# Mutations in a minibinder designed against a Nostoc DUF1636 protein

The target was a DUF1636 domain-containing protein from Nostoc sp.

Target sequence: MSLSLCSVAKSSGELLLEKLQTLYHDWVLQDEFSIQPVECMGICDRACAIAFVSHNKHTYLFGDLPADAEPVKKTATAVLDCASQYHAKPDGLLPYALRPELLRAGAIARIPPLPPCQ

Starting binder sequence: GEEEEEEEEEYEFLEDEEVNTYLLRFKGGDHIIGRFEGDTLYIYYIRIDDPRIKRAEMVMEIPDPSRELFKKNKKAVIALLLKALAAARAAQ

Modelled complex:
């Protein structure tokens, strides 16, 4: 599975990436995810964007993530909590009410998995 | 004049009411997504080479679209998304 980070403001995206990587190293699921910085070329109008991508799961893209120095720890914690839920769901569906508050209203995209190859 | 029905690239059209989106998904991993947020329609291009996002960008921002027209006329939505995809590809 991959956790992709895309940011409008490079300094805010770097803070979130650094915090994510710090928490990730102590995270029980670190071997299940890779963190992949992604160059953002249009979603940059939003503060920060995070995507969850996995073979055979829905792809989620979230924007408007606060990543200034004060909120960045709370944001990174919420992202990994949401990633834990994503990992646990075979289809990757994230029920709105179960997502951390920071990841409820900012869902930009939900892309279904490709059908199984026949 | 020449007939210009050389190709229609195959796609799936998907609608998601929970996130208020319309999606065209192409075999090569191109995705074009229209998302309503308030009275504005945002159109995004996302290239996915499973399991990686290779590229993501906002292609268009359309203030005050006729939302009821889009609910009643899926062909109009698809035509708009195809136009946006062509614009995104030309910018690459």
């Amino acid at each position: 599975m991959s956790l992709s980070l895309c940011s409008v403001a490079k300094s805010s995206g770097e803070l979130l990436l650094e915090k994510l990587q710090t928490l990730y190293h102590d995270w029980v699921l670190q071997d299940e995810f890779s963190i992949q910085p992604v160059e953002c070329m249009g979603i940059c109008d939003r503060a920060c964007a995070i995507a969850f991508v996995s073979h055979n799961k829905h792809t989620y893209l979230f924007g408007d993530l606060p990543a200034d120095a004060e909120p960045v720890k709370k944001t990174a914690t919420a992202v990994l909590d949401c990633a834990s839920q994503y990992h646990a769901k075979p289809d990757g569906l994230l029920p709105y009410a179960l997502r951390p508050e920071l990841l409820r209203a900012g869902a930009i995209a939900r892309i279904p998995p490709l059908p199984p190859c026949q | 004049g020449e007939e210009e029905e050389e190709e229609e690239e195959e796609y799936e059209f998907l609608e998601d009411e929970e996130v208020n989106t319309y999606l065209l998904r192409f075999k090569g991993g191109d995705h074009i997504i229209g998302r309503f947020e308030g009275d504005t329609l945002y159109i995004y291009y996302i290239r996915i080479d499973d399991p990686r996002i290779k590229r993501a960008e906002m292609v268009m921002e359309i203030p005050d679209p006729s939302r009821e027209l889009f609910k009643k006329n899926k062909k109009a939505v698809i035509a708009l998304l195809l136009k946006a995809l062509a614009a995104a590809r030309a910018a690459q």

All structures and binding outcomes described here are computed predictions, not measurements.

## 1. H31K

Introducing H31K gave a steep decline in predicted binding. Binder His31, on the third strand, had rested against target Ile111. The mutant could not be placed reliably on the target, so its contacts were unknown. A flexible, charged lysine was probably a poor substitute for a flat ring beside this hydrophobic side chain.

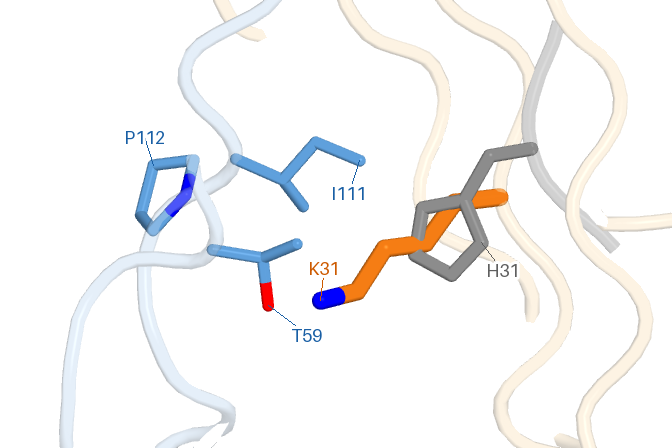
H31K is superimposed on the earlier pose near target Thr59, Ile111 and Pro112, with the old side chain in gray, the new one in orange and target residues in blue. These views use one predicted model apiece and draw its polar contacts as dashes; the description keeps to bonds found in a majority of the models.

## 2. Y44E

Y44E seemed to diminish predicted affinity sharply. Binder Tyr44, on the fourth strand, had lain against target Ile43 and Ile108. No dependable complex emerged with glutamate, which presumably removed the aromatic cover from these isoleucines and brought a charge to a nonpolar surface.

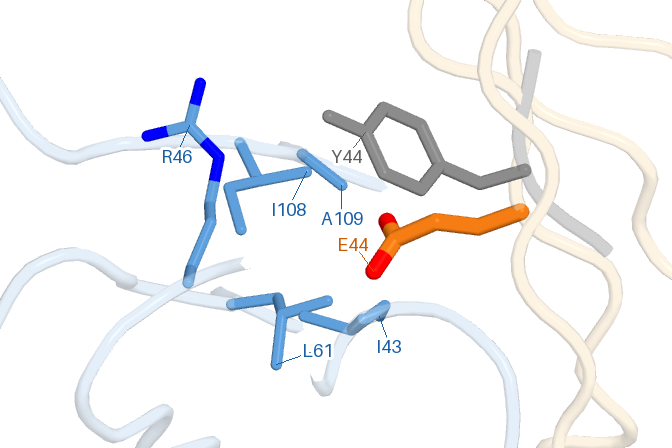
Y44E is overlaid on the earlier pose among target Ile43, Arg46, Leu61, Ile108 and Ala109.

## 3. E18K/R35L/E37L/R52M

With E18K/R35L/E37L/R52M, modelled binding came out much weaker than for the working design. Binder Glu18, in a loop, had formed salt bridges with target Arg99 and Arg110, and Glu37, on the third strand, had paired with target Arg46. Binder Arg35 had hydrogen-bonded to the backbone of target Ala107, and binder Arg52 to target Gln36.

The mutant's position on the target was uncertain. Its new side chains could not reproduce these polar interactions, and Lys18 would have faced like charges, but no single mutation could be blamed.

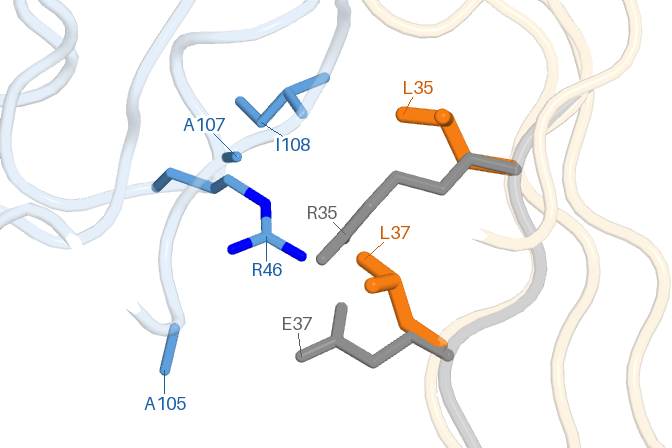
R35L and E37L are mapped onto the earlier pose with target Arg46, Ala105, Ala107 and Ile108.

## 4. D16E/R35M/P51K/E57N

In the model, binding after D16E/R35M/P51K/E57N moved far below that of the working design. Binder Glu16 retained the salt bridge to target Arg110, and Lys51 kept the backbone hydrogen bond to target Ser2. Binder Met35 lay against target Arg46 and Ile108 but lacked the arginine's hydrogen bond to the Ala107 backbone. Asn57 only grazed target Met41, against which Glu57 had packed.

Elsewhere, binder Tyr44 lost its contact with target Ile108. Several small losses may have added up, although their individual shares were unresolved.

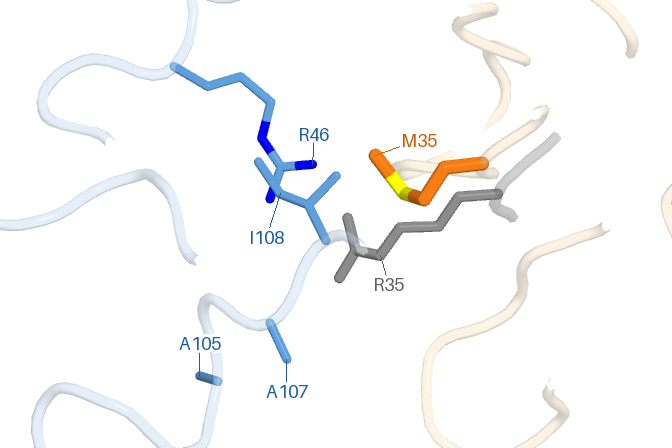
R35M is shown with target Arg46, Ala105, Ala107 and Ile108.

## 5. V19F

Introducing V19F produced an improvement in predicted binding. Binder Val19, in the loop after the first strand, had contacted only target Arg110. Phenylalanine kept that contact and also reached target Tyr60, Arg99, Ala107 and Ala109. The ring apparently filled space that valine left empty, bordered by aromatic and small nonpolar residues and by arginines, which can pair favorably with an aromatic face.

Binder Met58 lost a backbone hydrogen bond to target Gly42, but the balance remained favorable. This mutant became the working design.

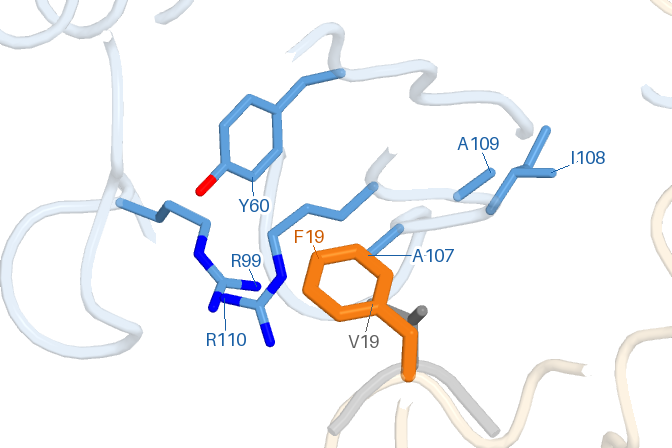
V19F is shown among target Tyr60, Arg99, Ala107, Ile108, Ala109 and Arg110.

## 6. R35Y

R35Y appeared to reduce computed affinity. In the working design, binder Arg35 leaned on target Ile108 from the third strand, whereas tyrosine made only glancing contact there. Binder Phe19 also lost its contact with target Arg99. A rigid ring probably followed this surface less well than the long, flexible arginine, which was retained.

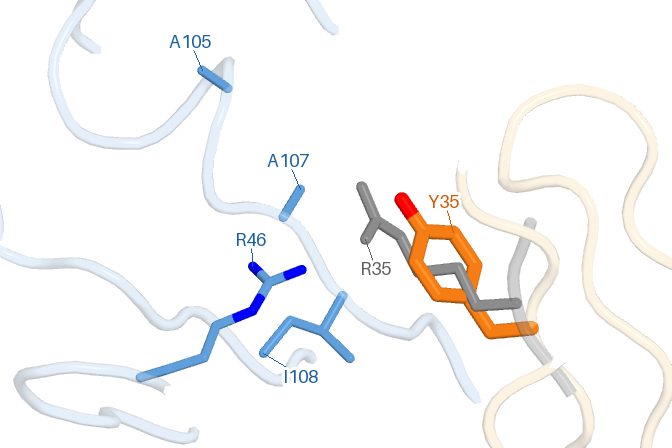
R35Y is shown beside target Arg46, Ala105, Ala107 and Ile108.

## 7. M58E

With M58E, predicted binding was about equal to that of the working design. Binder Met58, on the fifth strand, had only brushed target Ile43 and Arg46, and glutamate was similarly remote from target Met41, Gly42 and Ile43. Neither side chain seemed to contribute much, and the mutation was not carried forward.

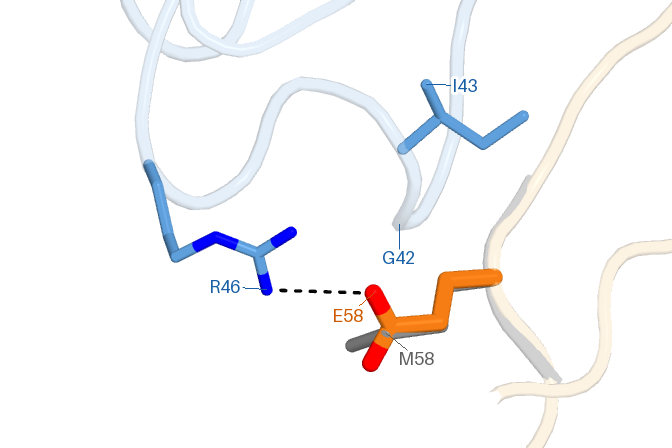
M58E is shown near target Gly42, Ile43 and Arg46.

## 8. I53M

According to the model, I53M shifted binding downward from the working design. Binder Ile53, on the fifth strand, had sat against target Ala51 and Val53, while methionine held no lasting contact with the target. Hydrophobicity alone was apparently insufficient, and the compact, branched isoleucine may have fitted this patch better. Ile53 was kept.

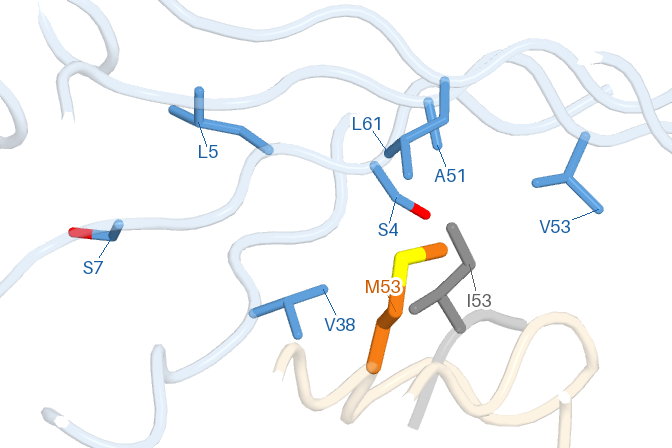
I53M is shown with target Ser4, Leu5, Ser7, Val38, Ala51, Val53 and Leu61.

## 9. F19S

Introducing F19S led to a large decline in predicted binding. Binder Phe19 had occupied the site formed by target Tyr60, Arg99, Ala107, Ala109 and Arg110, and the serine mutant yielded no trustworthy binding mode. Together with the valine comparison, this suggested that the site rewarded a large nonpolar surface, which a small polar side chain could not supply.

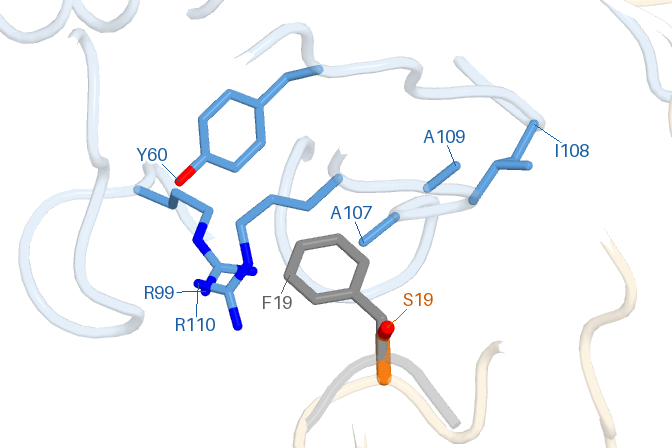
F19S is superimposed on the earlier pose among target Tyr60, Arg99, Ala107, Ile108, Ala109 and Arg110.

## 10. R35E

R35E seemed to weaken modelled affinity severely. Binder Arg35 had contacted target Ile108, and with glutamate the arrangement of the complex was left in doubt. Although target Arg46 was nearby, a negative charge brought no net benefit. The shorter glutamate may have covered Ile108 poorly, and it could not donate hydrogen bonds to backbone carbonyls as arginine can.

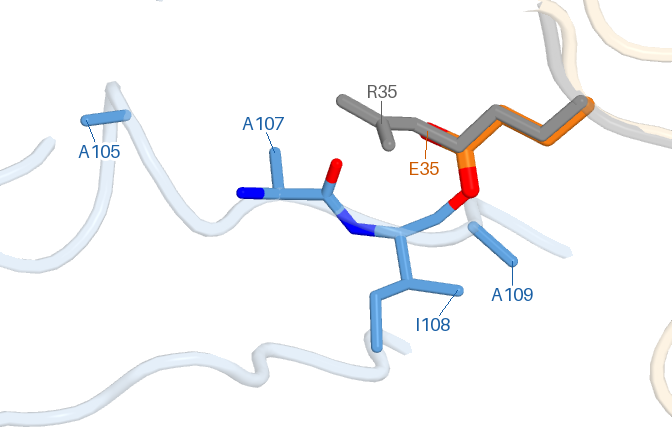
R35E is overlaid on the earlier pose beside target Ala105, Ala107, Ile108 and Ala109.

## 11. E2P/K27P/P51G/A56L

With E2P/K27P/P51G/A56L, predicted binding came out stronger than for the working design. Binder Ala56, on the fifth strand, had scarcely reached target Cys40. Leucine nestled against target Cys6, Cys40, Ile43 and Leu61, and its backbone hydrogen-bonded to that of target Met41. Binder loop positions 2 and 27 had no stable target contact before or after, and Gly51 gave up the proline's packing against target Ser54.

Binder Arg35 also gained a hydrogen bond to the backbone of target Ile108, while binder Ile46 lost contact with target Leu61. Filling the hydrophobic patch at position 56 was the most plausible source of the gain, but it was not tested alone, and the loop mutations could have contributed through backbone shape. All four mutations entered the working design.

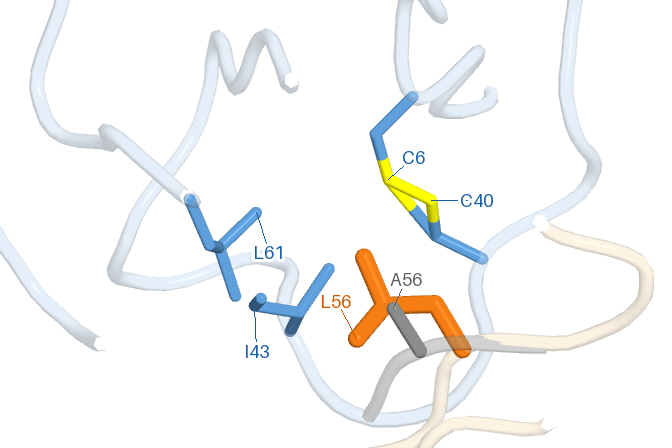
A56L is shown with target Cys6, Cys40, Ile43 and Leu61.

## 12. I33R/D50L/I53M/L56F

In the model, binding after I33R/D50L/I53M/L56F fell well below that of the working design. Binder Ile33 had contacted target Ile111, Asp50 had hydrogen-bonded to target His55, Ile53 had lain on target Val38 and Val53, and Leu56 had filled the patch around target Cys40.

No reliable complex was obtained. I53M had already been unfavorable alone. A charge beside Ile111, the loss of a hydrogen-bond acceptor and crowding at position 56 might each have added to the cost.

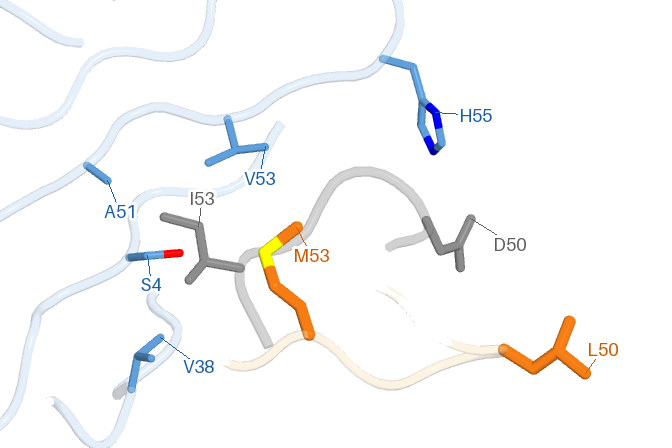
I53M and D50L are mapped onto the earlier pose with target Ser4, Val38, Ala51, Val53 and His55.

## 13. R35W

Introducing R35W brought a decline in computed binding. Tryptophan still touched target Ile108 but lacked the hydrogen bonds that binder Arg35 had made to the backbone of target Ala107 and Ile108. Binder Phe19, Leu23 and Tyr44 also lost contact with target Arg99, Ile111 and Ile108, respectively. As with tyrosine, a bulky ring appeared to unsettle the surrounding interface, and arginine remained preferable despite the like charge of target Arg46.

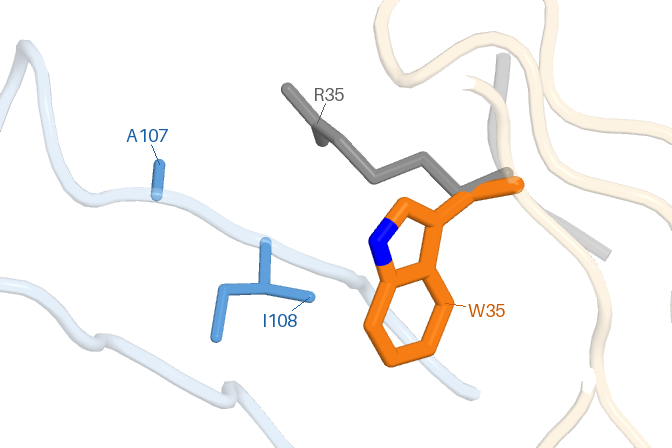
R35W is shown beside target Ala107 and Ile108.

## 14. L23I

L23I seemed to leave predicted affinity intact. Both side chains at this position on the binder's second strand rested against target Ile111, suggesting that either branching pattern provided enough hydrophobic surface. The working design kept Leu23.

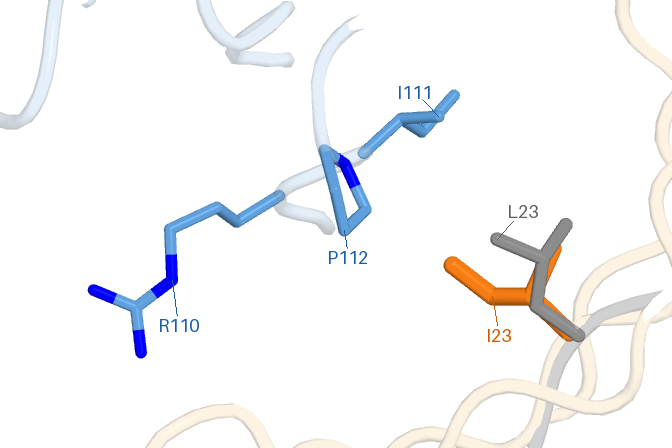
L23I is shown near target Arg110, Ile111 and Pro112.

## 15. D16Q

With D16Q, modelled binding was far weaker than for the working design. Binder Asp16, on the first strand, had formed a salt bridge with target Arg110. Neutral glutamine instead lay against that arginine and hydrogen-bonded to its backbone. Binder Glu18 also lost its salt bridge to target Arg99, and Phe19 lost contact with target Tyr60 and Arg99.

Asp16 thus appeared to help position the adjoining loop. Length may have mattered as well as charge, since the mutant containing D16E also fared poorly, although it carried other mutations.

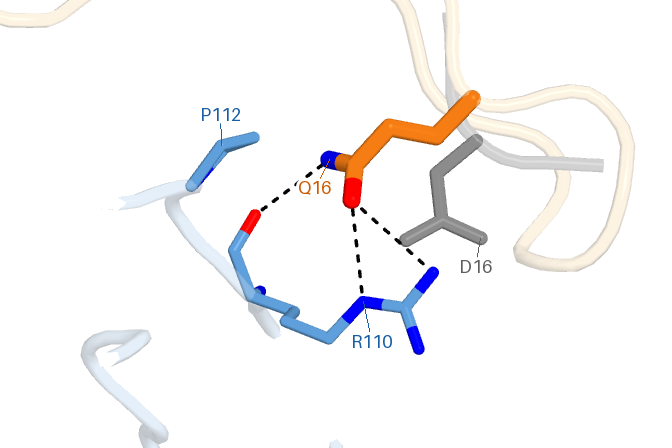
D16Q is shown with target Arg110 and Pro112.

## 16. M58L

According to the model, M58L moved binding neither up nor down appreciably. Like binder Met58, leucine made a backbone hydrogen bond to target Met41 and contacted target Gly42, and it additionally reached Ile43. Together with M58E, this suggested that side-chain identity mattered little here. The mutation was not adopted.

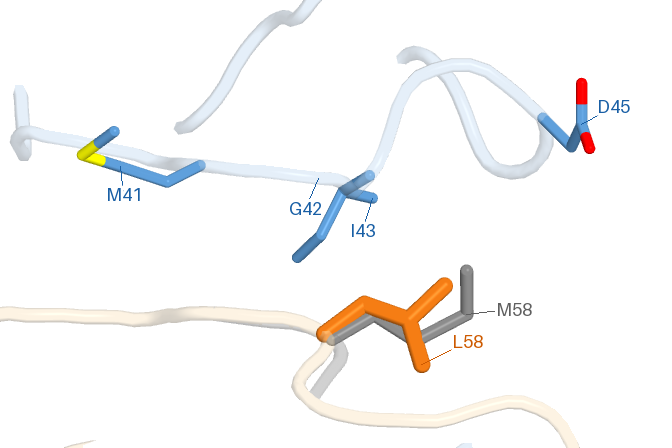
M58L is shown with target Met41, Gly42, Ile43 and Asp45.

## Final design and target preferences

The best design was mutant 11, carrying E2P/V19F/K27P/P51G/A56L. Its predicted binding was much stronger than that of the starting binder, and its interface was modelled with confidence.

Final binder sequence: GPEEEEEEEEYEFLEDEEFNTYLLRFPGGDHIIGRFEGDTLYIYYIRIDDGRIKRLEMVMEIPDPSRELFKKNKKAVIALLLKALAAARAAQ

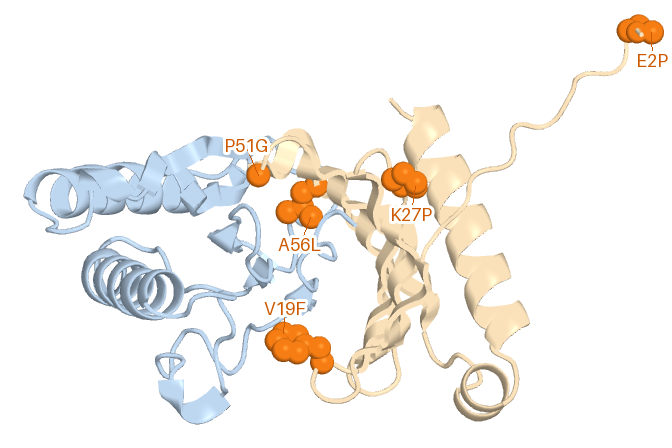
The whole final complex is shown with the target in pale blue, the binder in pale orange and the side chains that differ from the start as orange spheres.

The predictions favored a binder that covered the target's hydrophobic patches and paired acidic residues with its arginines. The clearest gain from a single mutation came from an aromatic ring at binder position 19, between target Tyr60, Arg99 and residues 107 to 110. Binder Tyr44 covered target Ile43 and Ile108, branched Ile53 met target Val38 and Val53, and Leu23, His31 and Ile33 surrounded target Ile111. Leu56 suited the patch around target Cys40, although its benefit was inferred from a combined mutant.

Among polar positions, the predictions favored binder Asp16 opposite target Arg110 and binder Arg35 beside the backbone of target Ala107 and Ile108. Binder Glu18 and Glu37 supplied further salt bridges but were not tested individually. Position 58 tolerated glutamate or leucine, and position 23 tolerated isoleucine. The changes to avoid, by these predictions, were lysine at 31, glutamate at 44, a small side chain at 19, glutamine at 16, methionine at 53, and aromatic or acidic replacements for Arg35.